Interviewer: The target is a small secreted protein from Penicillium, or possibly one domain of it: MQISQLLLATGLFASSIFAAPIANSDWTIRDMKRVCNSENTSCTWTFGIDSGSGITDCTYVVEADDASHADGGLSKCGEYSVSSGWSGQFDPTNGFTTFSVVNDETRQQIWPGYEDSQLVSGEVVKPDQSYPPTALP

The starting binder is a nanobody, numbered sequentially along its chain: QVQLVESGGGLVQAGDSLRLSCAASGRNVILVYMGWFRQAPGKERERVASISHNGTTIDYADSVKGRFTISRDNAKRTLYLQMNTLKPEDTAVYYCAALDEYRDVYWGQGTQVTVSS

Here is the predicted structure of the unmutated complex.
């Protein structure tokens, strides 16, 4: 047929137009990994920030006594400001770390979170985690 | 401050279902994690389930996996717990908790769930 398989042609074009705009709104934290030294006085977090305009690689270091359960300070990763904090309040035996990731130019922010049990020594967290950004006032 | 108010508790029979709700009000801050906890008489408070702001990070206590489902509606600032196939062991006061973007923690006053055999 001129549409060849006339049932299918319309669905294909509608699907591709519909899909693309939605995918571009979320930020994805790619390949999150935490490695702490044996004394647990330094933890290094490595990850990519993918806001749809390219991936910004970030190395974020927390130095403290009991570093895997410590709050991190504010630092820059490209156009992003990043900080972290740990909480055992929900589960004292499996706490979690919450990041603040702010794009300083667009004034958008996400709060990635990772439980201690997700952060097996040196292994990349899978799957990658995605977040809709929130506009700052 | 943020106030959390639970509702939906009650007395039910074993095998029944119940849906808990927790409404957040007050200061309009992002609640980056929310969760349900419970405390039975004479026992320590235990985590039942937790959910991240975007709903992608969800965790359940082993004792409720497959029976309970946590969800949240960010537009209504409301947390839910669907509890299916209830057992007498699920009898407890159920508390809503939240962690905000500044890592402050809030607790509700609790709602009683009683499951009779």
């Amino acid at each position: 047929m001129q549409i060849s398989q006339l049932l299918l042609a319309t669905g294909l074009f509608a699907s591709s137009i519909f899909a693309a705009p939605i995918a571009n709104s979320d930020w994805t934290i790619r390949d999150m990994k935490r490695v702490c030294n044996s004394e647990n006085t330094s933890c290094t977090w490595t990850f990519g920030i993918d806001s749809g305009s390219g991936i910004t690689d970030c190395t974020y270091v927390v130095e403290a006594d009991d570093a895997s359960h410590a709050d991190g300070g504010l630092s820059k990763c490209g156009e992003y400001s990043v900080s972290s904090g740990w909480s055992g309040q929900f589960d004292p035996t499996n706490g979690f770390t919450t990041f603040s990731v702010v794009n300083d130019e667009t004034r958008q922010q996400i709060w990635p979170g990772y439980e201690d049990s997700q952060l097996v020594s040196g292994e990349v967290v899978k799957p990658d985690q995605s977040y809709p950004p929130t506009a700052l006032p | 401050q943020v106030q959390l108010v639970e509702s939906g508790g009650g007395l039910v029979q074993a095998g029944d279902s119940l849906r808990l709700s927790c409404a957040a009000s007050g200061r309009n801050v992002i609640l980056v994690y929310m969760g349900w906890f419970r405390q039975a008489p004479g026992k320590e408070r235990e985590r039942v389930a937790s959910i991240s702001h975007n709903g992608t990070t969800i965790d359940y206590a082993d004792s409720v996996k497959g029976r309970f489902t946590i969800s949240r509606d960010n537009a209504k600032r409301t947390l839910y717990l669907q509890m299916n196939t209830l057992k007498p062991e699920d009898t407890a006061v159920y508390y809503c908790a939240a962690l905000d973007e500044y890592r402050d923690v809030y607790w509700g006053q609790g709602t009683q769930v009683t499951v009779s055999s």

Where do they meet?

Designer: On a patch of target strands and loops. The binder's Y33 and L99 lie against the target's F90 and F96, while its I30, V32 and E101 gather around the target's W111. Binder R47 forms a salt bridge with target D91. All structures and binding effects here are computed estimates, untested by experiment.

Interviewer: Is the S50W mutant, in CDR2, expected to keep, gain or lose binding?

Designer: It is likely to gain binding. Serine only grazes the target's F90 and E115, whereas tryptophan rests against F90 and F96, plausibly burying more nonpolar surface in this setting. Binder Y33 also gains a hydrogen bond to the target's W111 backbone. S50W is carried forward.

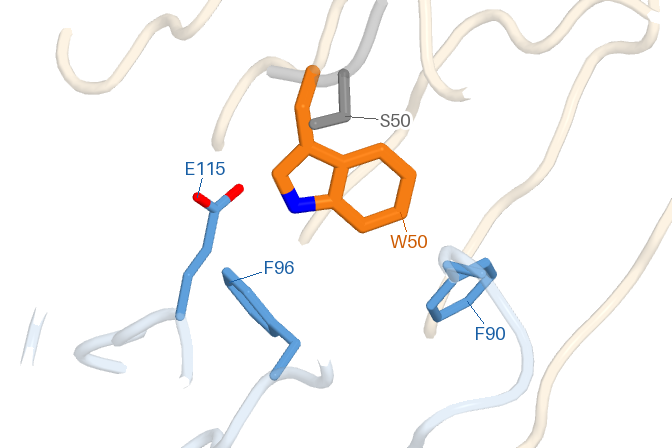
S50W near target F90, F96 and E115, with the old side chain gray, the new one orange and target residues blue. In every panel, a dashed line is a polar contact in that particular model; the text goes by what most predictions agree on, which may be fewer bonds.

Interviewer: Does R103G, in CDR3, disrupt association with the target?

Designer: Yes, the prediction is severe disruption. Arginine lies along the target's S84 and G85 and hydrogen-bonds to S83 and the T98 backbone. Glycine has no side chain to do this and may loosen the loop. The mutant has no reliable modeled placement, so the explanation is tentative.

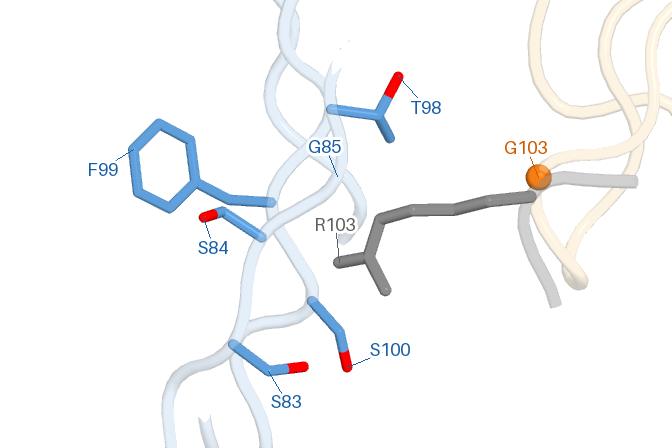
R103G with target S83, S84, G85 and T98.

Interviewer: Is D59N, in CDR2, a poorer binder than the best design so far?

Designer: No, it is predicted to be equivalent. Aspartate sits near the target's E115, which is also negative, and neutral asparagine makes only glancing contact there. Any repulsion apparently costs little, so D59 stays.

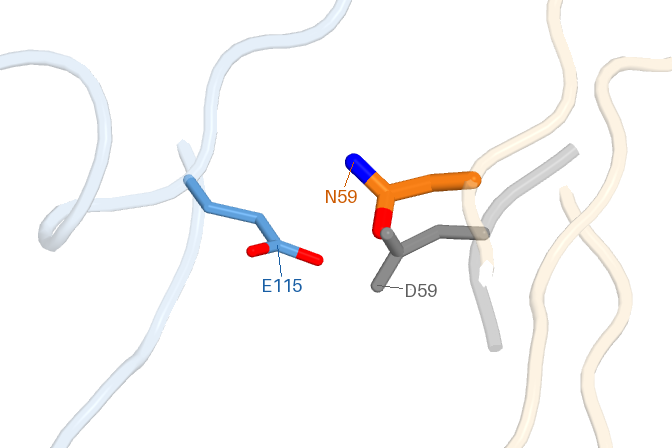
D59N beside target E115.

Interviewer: Does S52F, also in CDR2, bind more tightly than the best design so far?

Designer: Yes, tighter binding is predicted. Serine has no consistent partner, but phenylalanine reaches the target's F96, G113 and Y114. Binder W50 now contacts and hydrogen-bonds to target E115. The added nonpolar contact seems to outweigh binder Y33 losing its hydrogen bonds to the target backbone. S52F joins S50W.

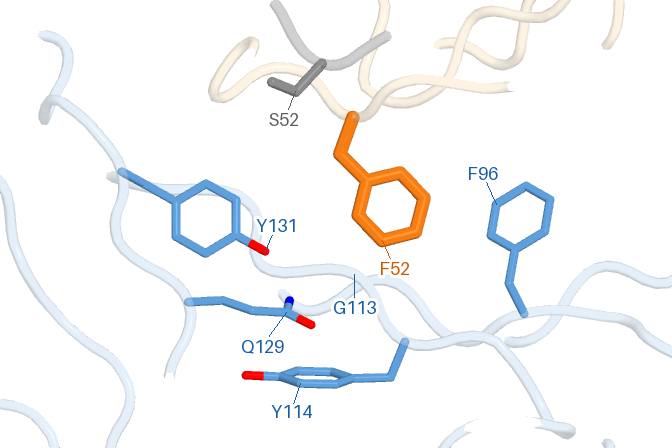
S52F with target F96, G113 and Y114.

Interviewer: True or false: F52A would favor binding.

Designer: False; it is expected to disfavor binding. Alanine falls short of the target's F96, G113 and Y114, all of which the ring touches. Being nonpolar seems insufficient without the reach. F52 stays.

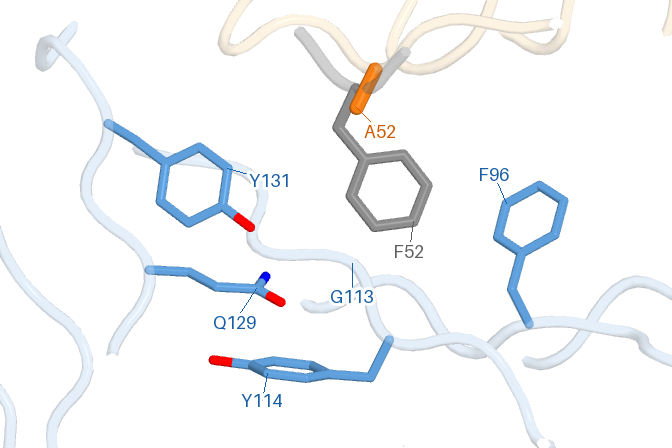
F52A with target F96, G113 and Y114.

Interviewer: Should T57F, in CDR2, keep, gain or lose binding?

Designer: It is likely to lose binding. Phenylalanine keeps threonine's contact with the target's Q129 and adds Y131. However, binder N54 loses both Y131 and its hydrogen bond to the target's S130 backbone. The ring may displace a useful neighbor, and T57 is retained.

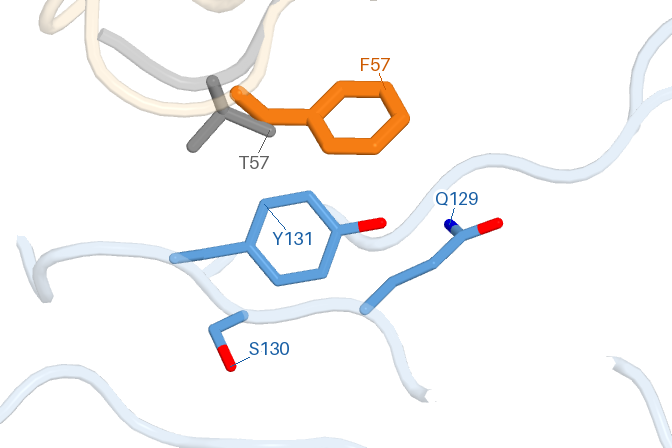
T57F with target Q129, S130 and Y131, the old binder laid onto the new pose.

Interviewer: Does R103P disrupt association?

Designer: Yes, severely, according to the prediction. Proline still touches the target's G85, as arginine does, but the binder repositions and its F52 leaves the target's G113 and Y114. Like glycine, proline lacks arginine's reach and charge, and it may also distort CDR3.

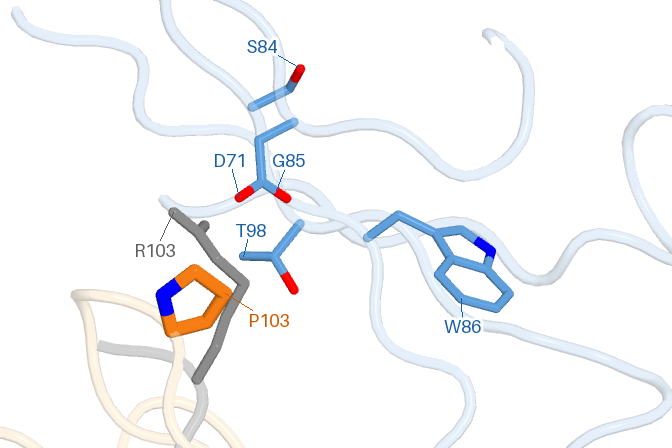
R103P with target D71, S84, G85 and T98.

Interviewer: Is H53S, in CDR2, a poorer binder than the best design so far?

Designer: No, it is predicted to be far better. Histidine leans against the target's W111, whereas serine hydrogen-bonds to that residue's backbone. Binder F52 trades target Y114 for T98, and binder R103 gains a salt bridge with target D71. A smaller side chain may let the whole interface seat better. H53S is carried forward with S50W and S52F.

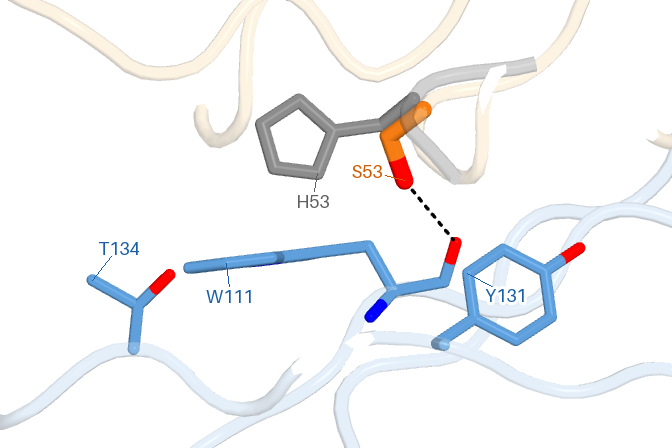
H53S with target W111, Y131 and T134.

Interviewer: Does F52G bind more tightly than this new best design?

Designer: No; modeled binding is much weaker. The ring spans the target's F96, T98, G113 and E115, and glycine holds none of them. The binder moves, and its R47 loses the salt bridge to target D91. As with alanine, the ring's bulk appears to be missed.

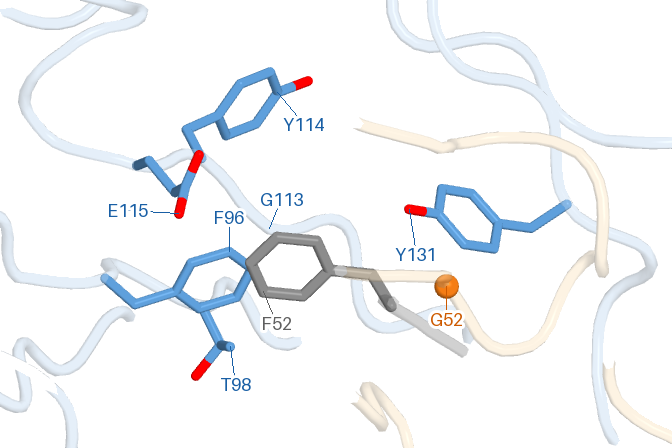
F52G with target F96, T98, G113 and E115.

Interviewer: True or false: L99R, in CDR3, would favor binding.

Designer: False; it is predicted to disfavor binding strongly. Arginine keeps leucine's contacts with the target's F90 and F96 and adds a hydrogen bond to T98. But burying a charge among these rings is probably costly, and binder R47 loses its links to target D91 and N94.

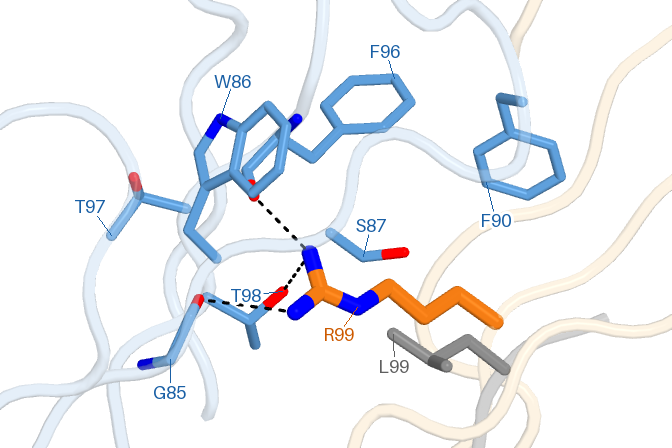
L99R with target F90, F96 and T98.

Interviewer: Is S53E expected to keep, gain or lose binding?

Designer: It is likely to lose a great deal. Serine's hydrogen bond to the target's W111 backbone disappears, and glutamate merely brushes Y131 and P132. Binder F52 also loses target F96 and T98, and the salt bridge from binder R47 to target D91 breaks. A longer, charged side chain seems to fit poorly here.

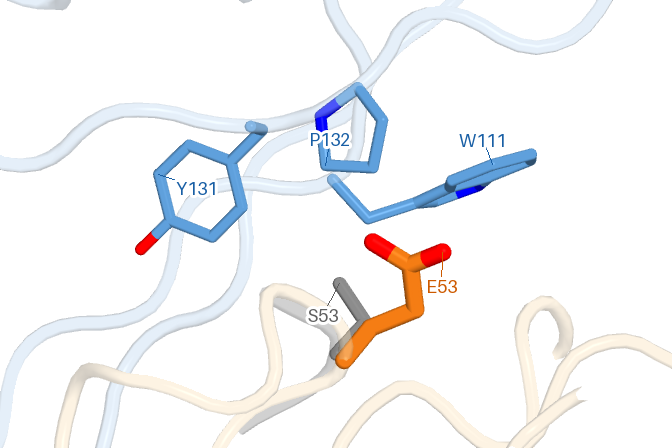
S53E with target W111, Y131 and P132.

Interviewer: Does N54Y, in CDR2, disrupt association?

Designer: Yes, major disruption is predicted. Asparagine hydrogen-bonds to the target's S130 backbone and nestles against Y131. Tyrosine does neither, only skimming W111 and P132. Binder T56 picks up a bond to that backbone, apparently without making up the loss.

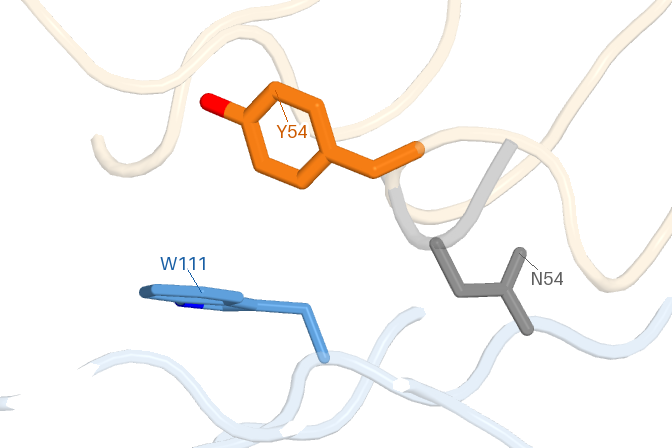
N54Y near target W111, the old binder laid onto the new pose.

Interviewer: Is S53A a poorer binder than the best design so far?

Designer: No, the two are computed to be equivalent. Alanine gives up the hydrogen bond to the target's W111 backbone and touches Y131 instead. Alongside histidine and glutamate, this suggests that small size matters more than serine's hydroxyl. S53 stays.

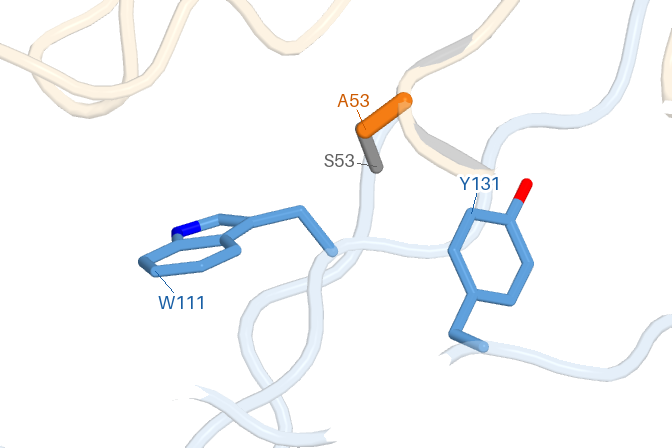
S53A with target W111 and Y131.

Interviewer: With F52 and S53 now present, does D59N bind more tightly?

Designer: No, predicted binding is essentially unchanged. Asparagine again removes the negative charge near the target's E115 while hardly contacting it. Binder F52 and S53 lose some contacts, with no evident net cost. D59 remains.

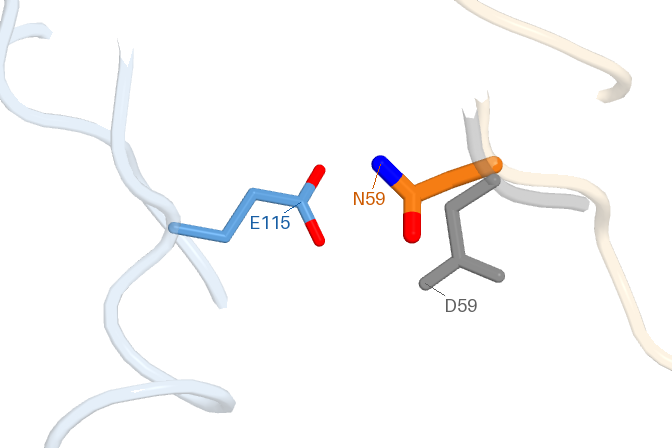
D59N next to target E115.

Interviewer: True or false: N54W would favor binding.

Designer: False; it is expected to disfavor binding strongly. Tryptophan settles against the target's W111 and P132 but abandons asparagine's contacts with S130 and Y131. Binder T57 also loses target Q129. As with tyrosine, a large ring seems a poor substitute for a compact polar group.

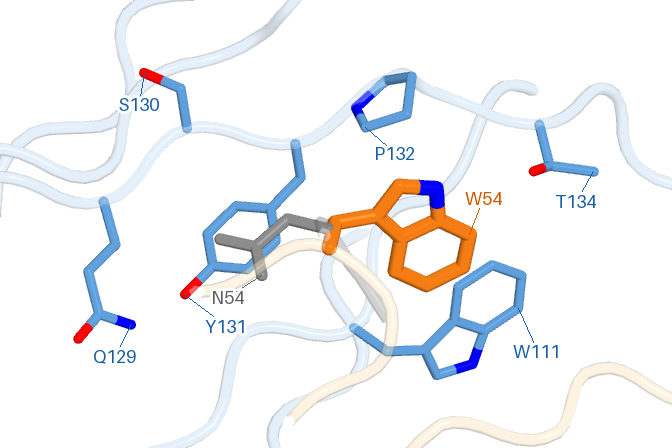
N54W with target W111, S130, Y131 and P132.

Interviewer: Should W50S keep, gain or lose binding?

Designer: It is likely to keep it. By now tryptophan lies against the target's E115 and hydrogen-bonds to it, and serine can also make that bond. Tryptophan's earlier advantage may have faded once binder F52 took up contact with target F96. With no predicted gain, W50 stays.

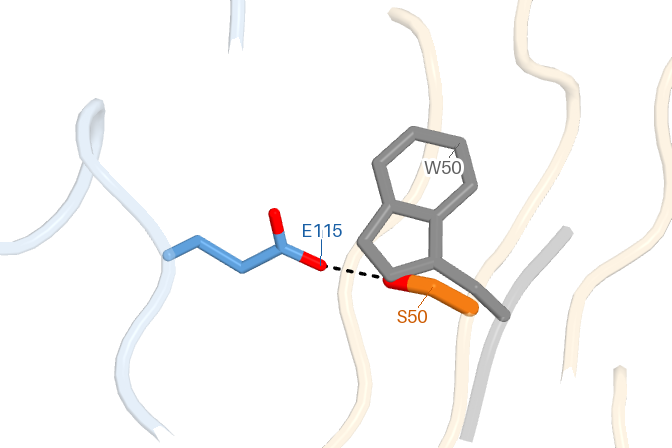
W50S beside target E115.

Interviewer: Which design is best overall?

Designer: The one carrying S50W, S52F and H53S. It is predicted to bind far better than the start, with a confidently modeled interface: QVQLVESGGGLVQAGDSLRLSCAASGRNVILVYMGWFRQAPGKERERVAWIFSNGTTIDYADSVKGRFTISRDNAKRTLYLQMNTLKPEDTAVYYCAALDEYRDVYWGQGTQVTVSS

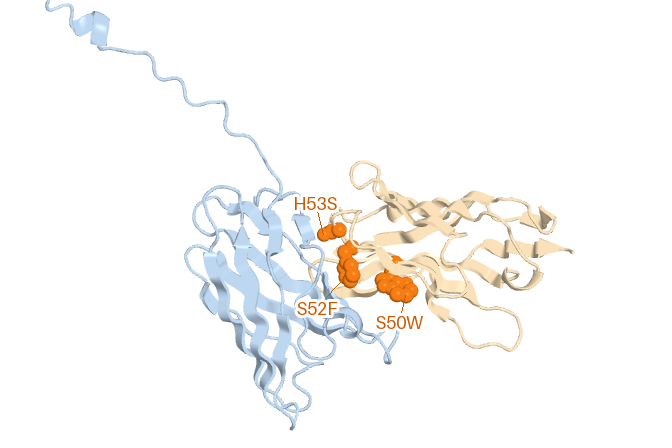
The final complex, with the target pale blue, the binder pale orange and side chains that differ from the start as orange spheres.

Interviewer: What does this target want from a binder?

Designer: The predictions favor nonpolar cover over the target's F90 and F96, supplied by binder Y33, L99 and a large ring at position 52. They favor a small side chain at binder position 53, serine or alanine, and asparagine at 54 to meet the target's S130 backbone. They also favor arginine at binder position 103, beside target G85 and D71. Binder R47 pairs with target D91 and E115, though no mutation tests it directly.

Binder position 50 accepts tryptophan or serine once F52 and S53 are present, and 59 accepts aspartate or asparagine. The binder changes predicted to hurt are shrinking 52, glutamate at 53, arginine at 99, aromatic rings at 54 or 57, and glycine or proline at 103.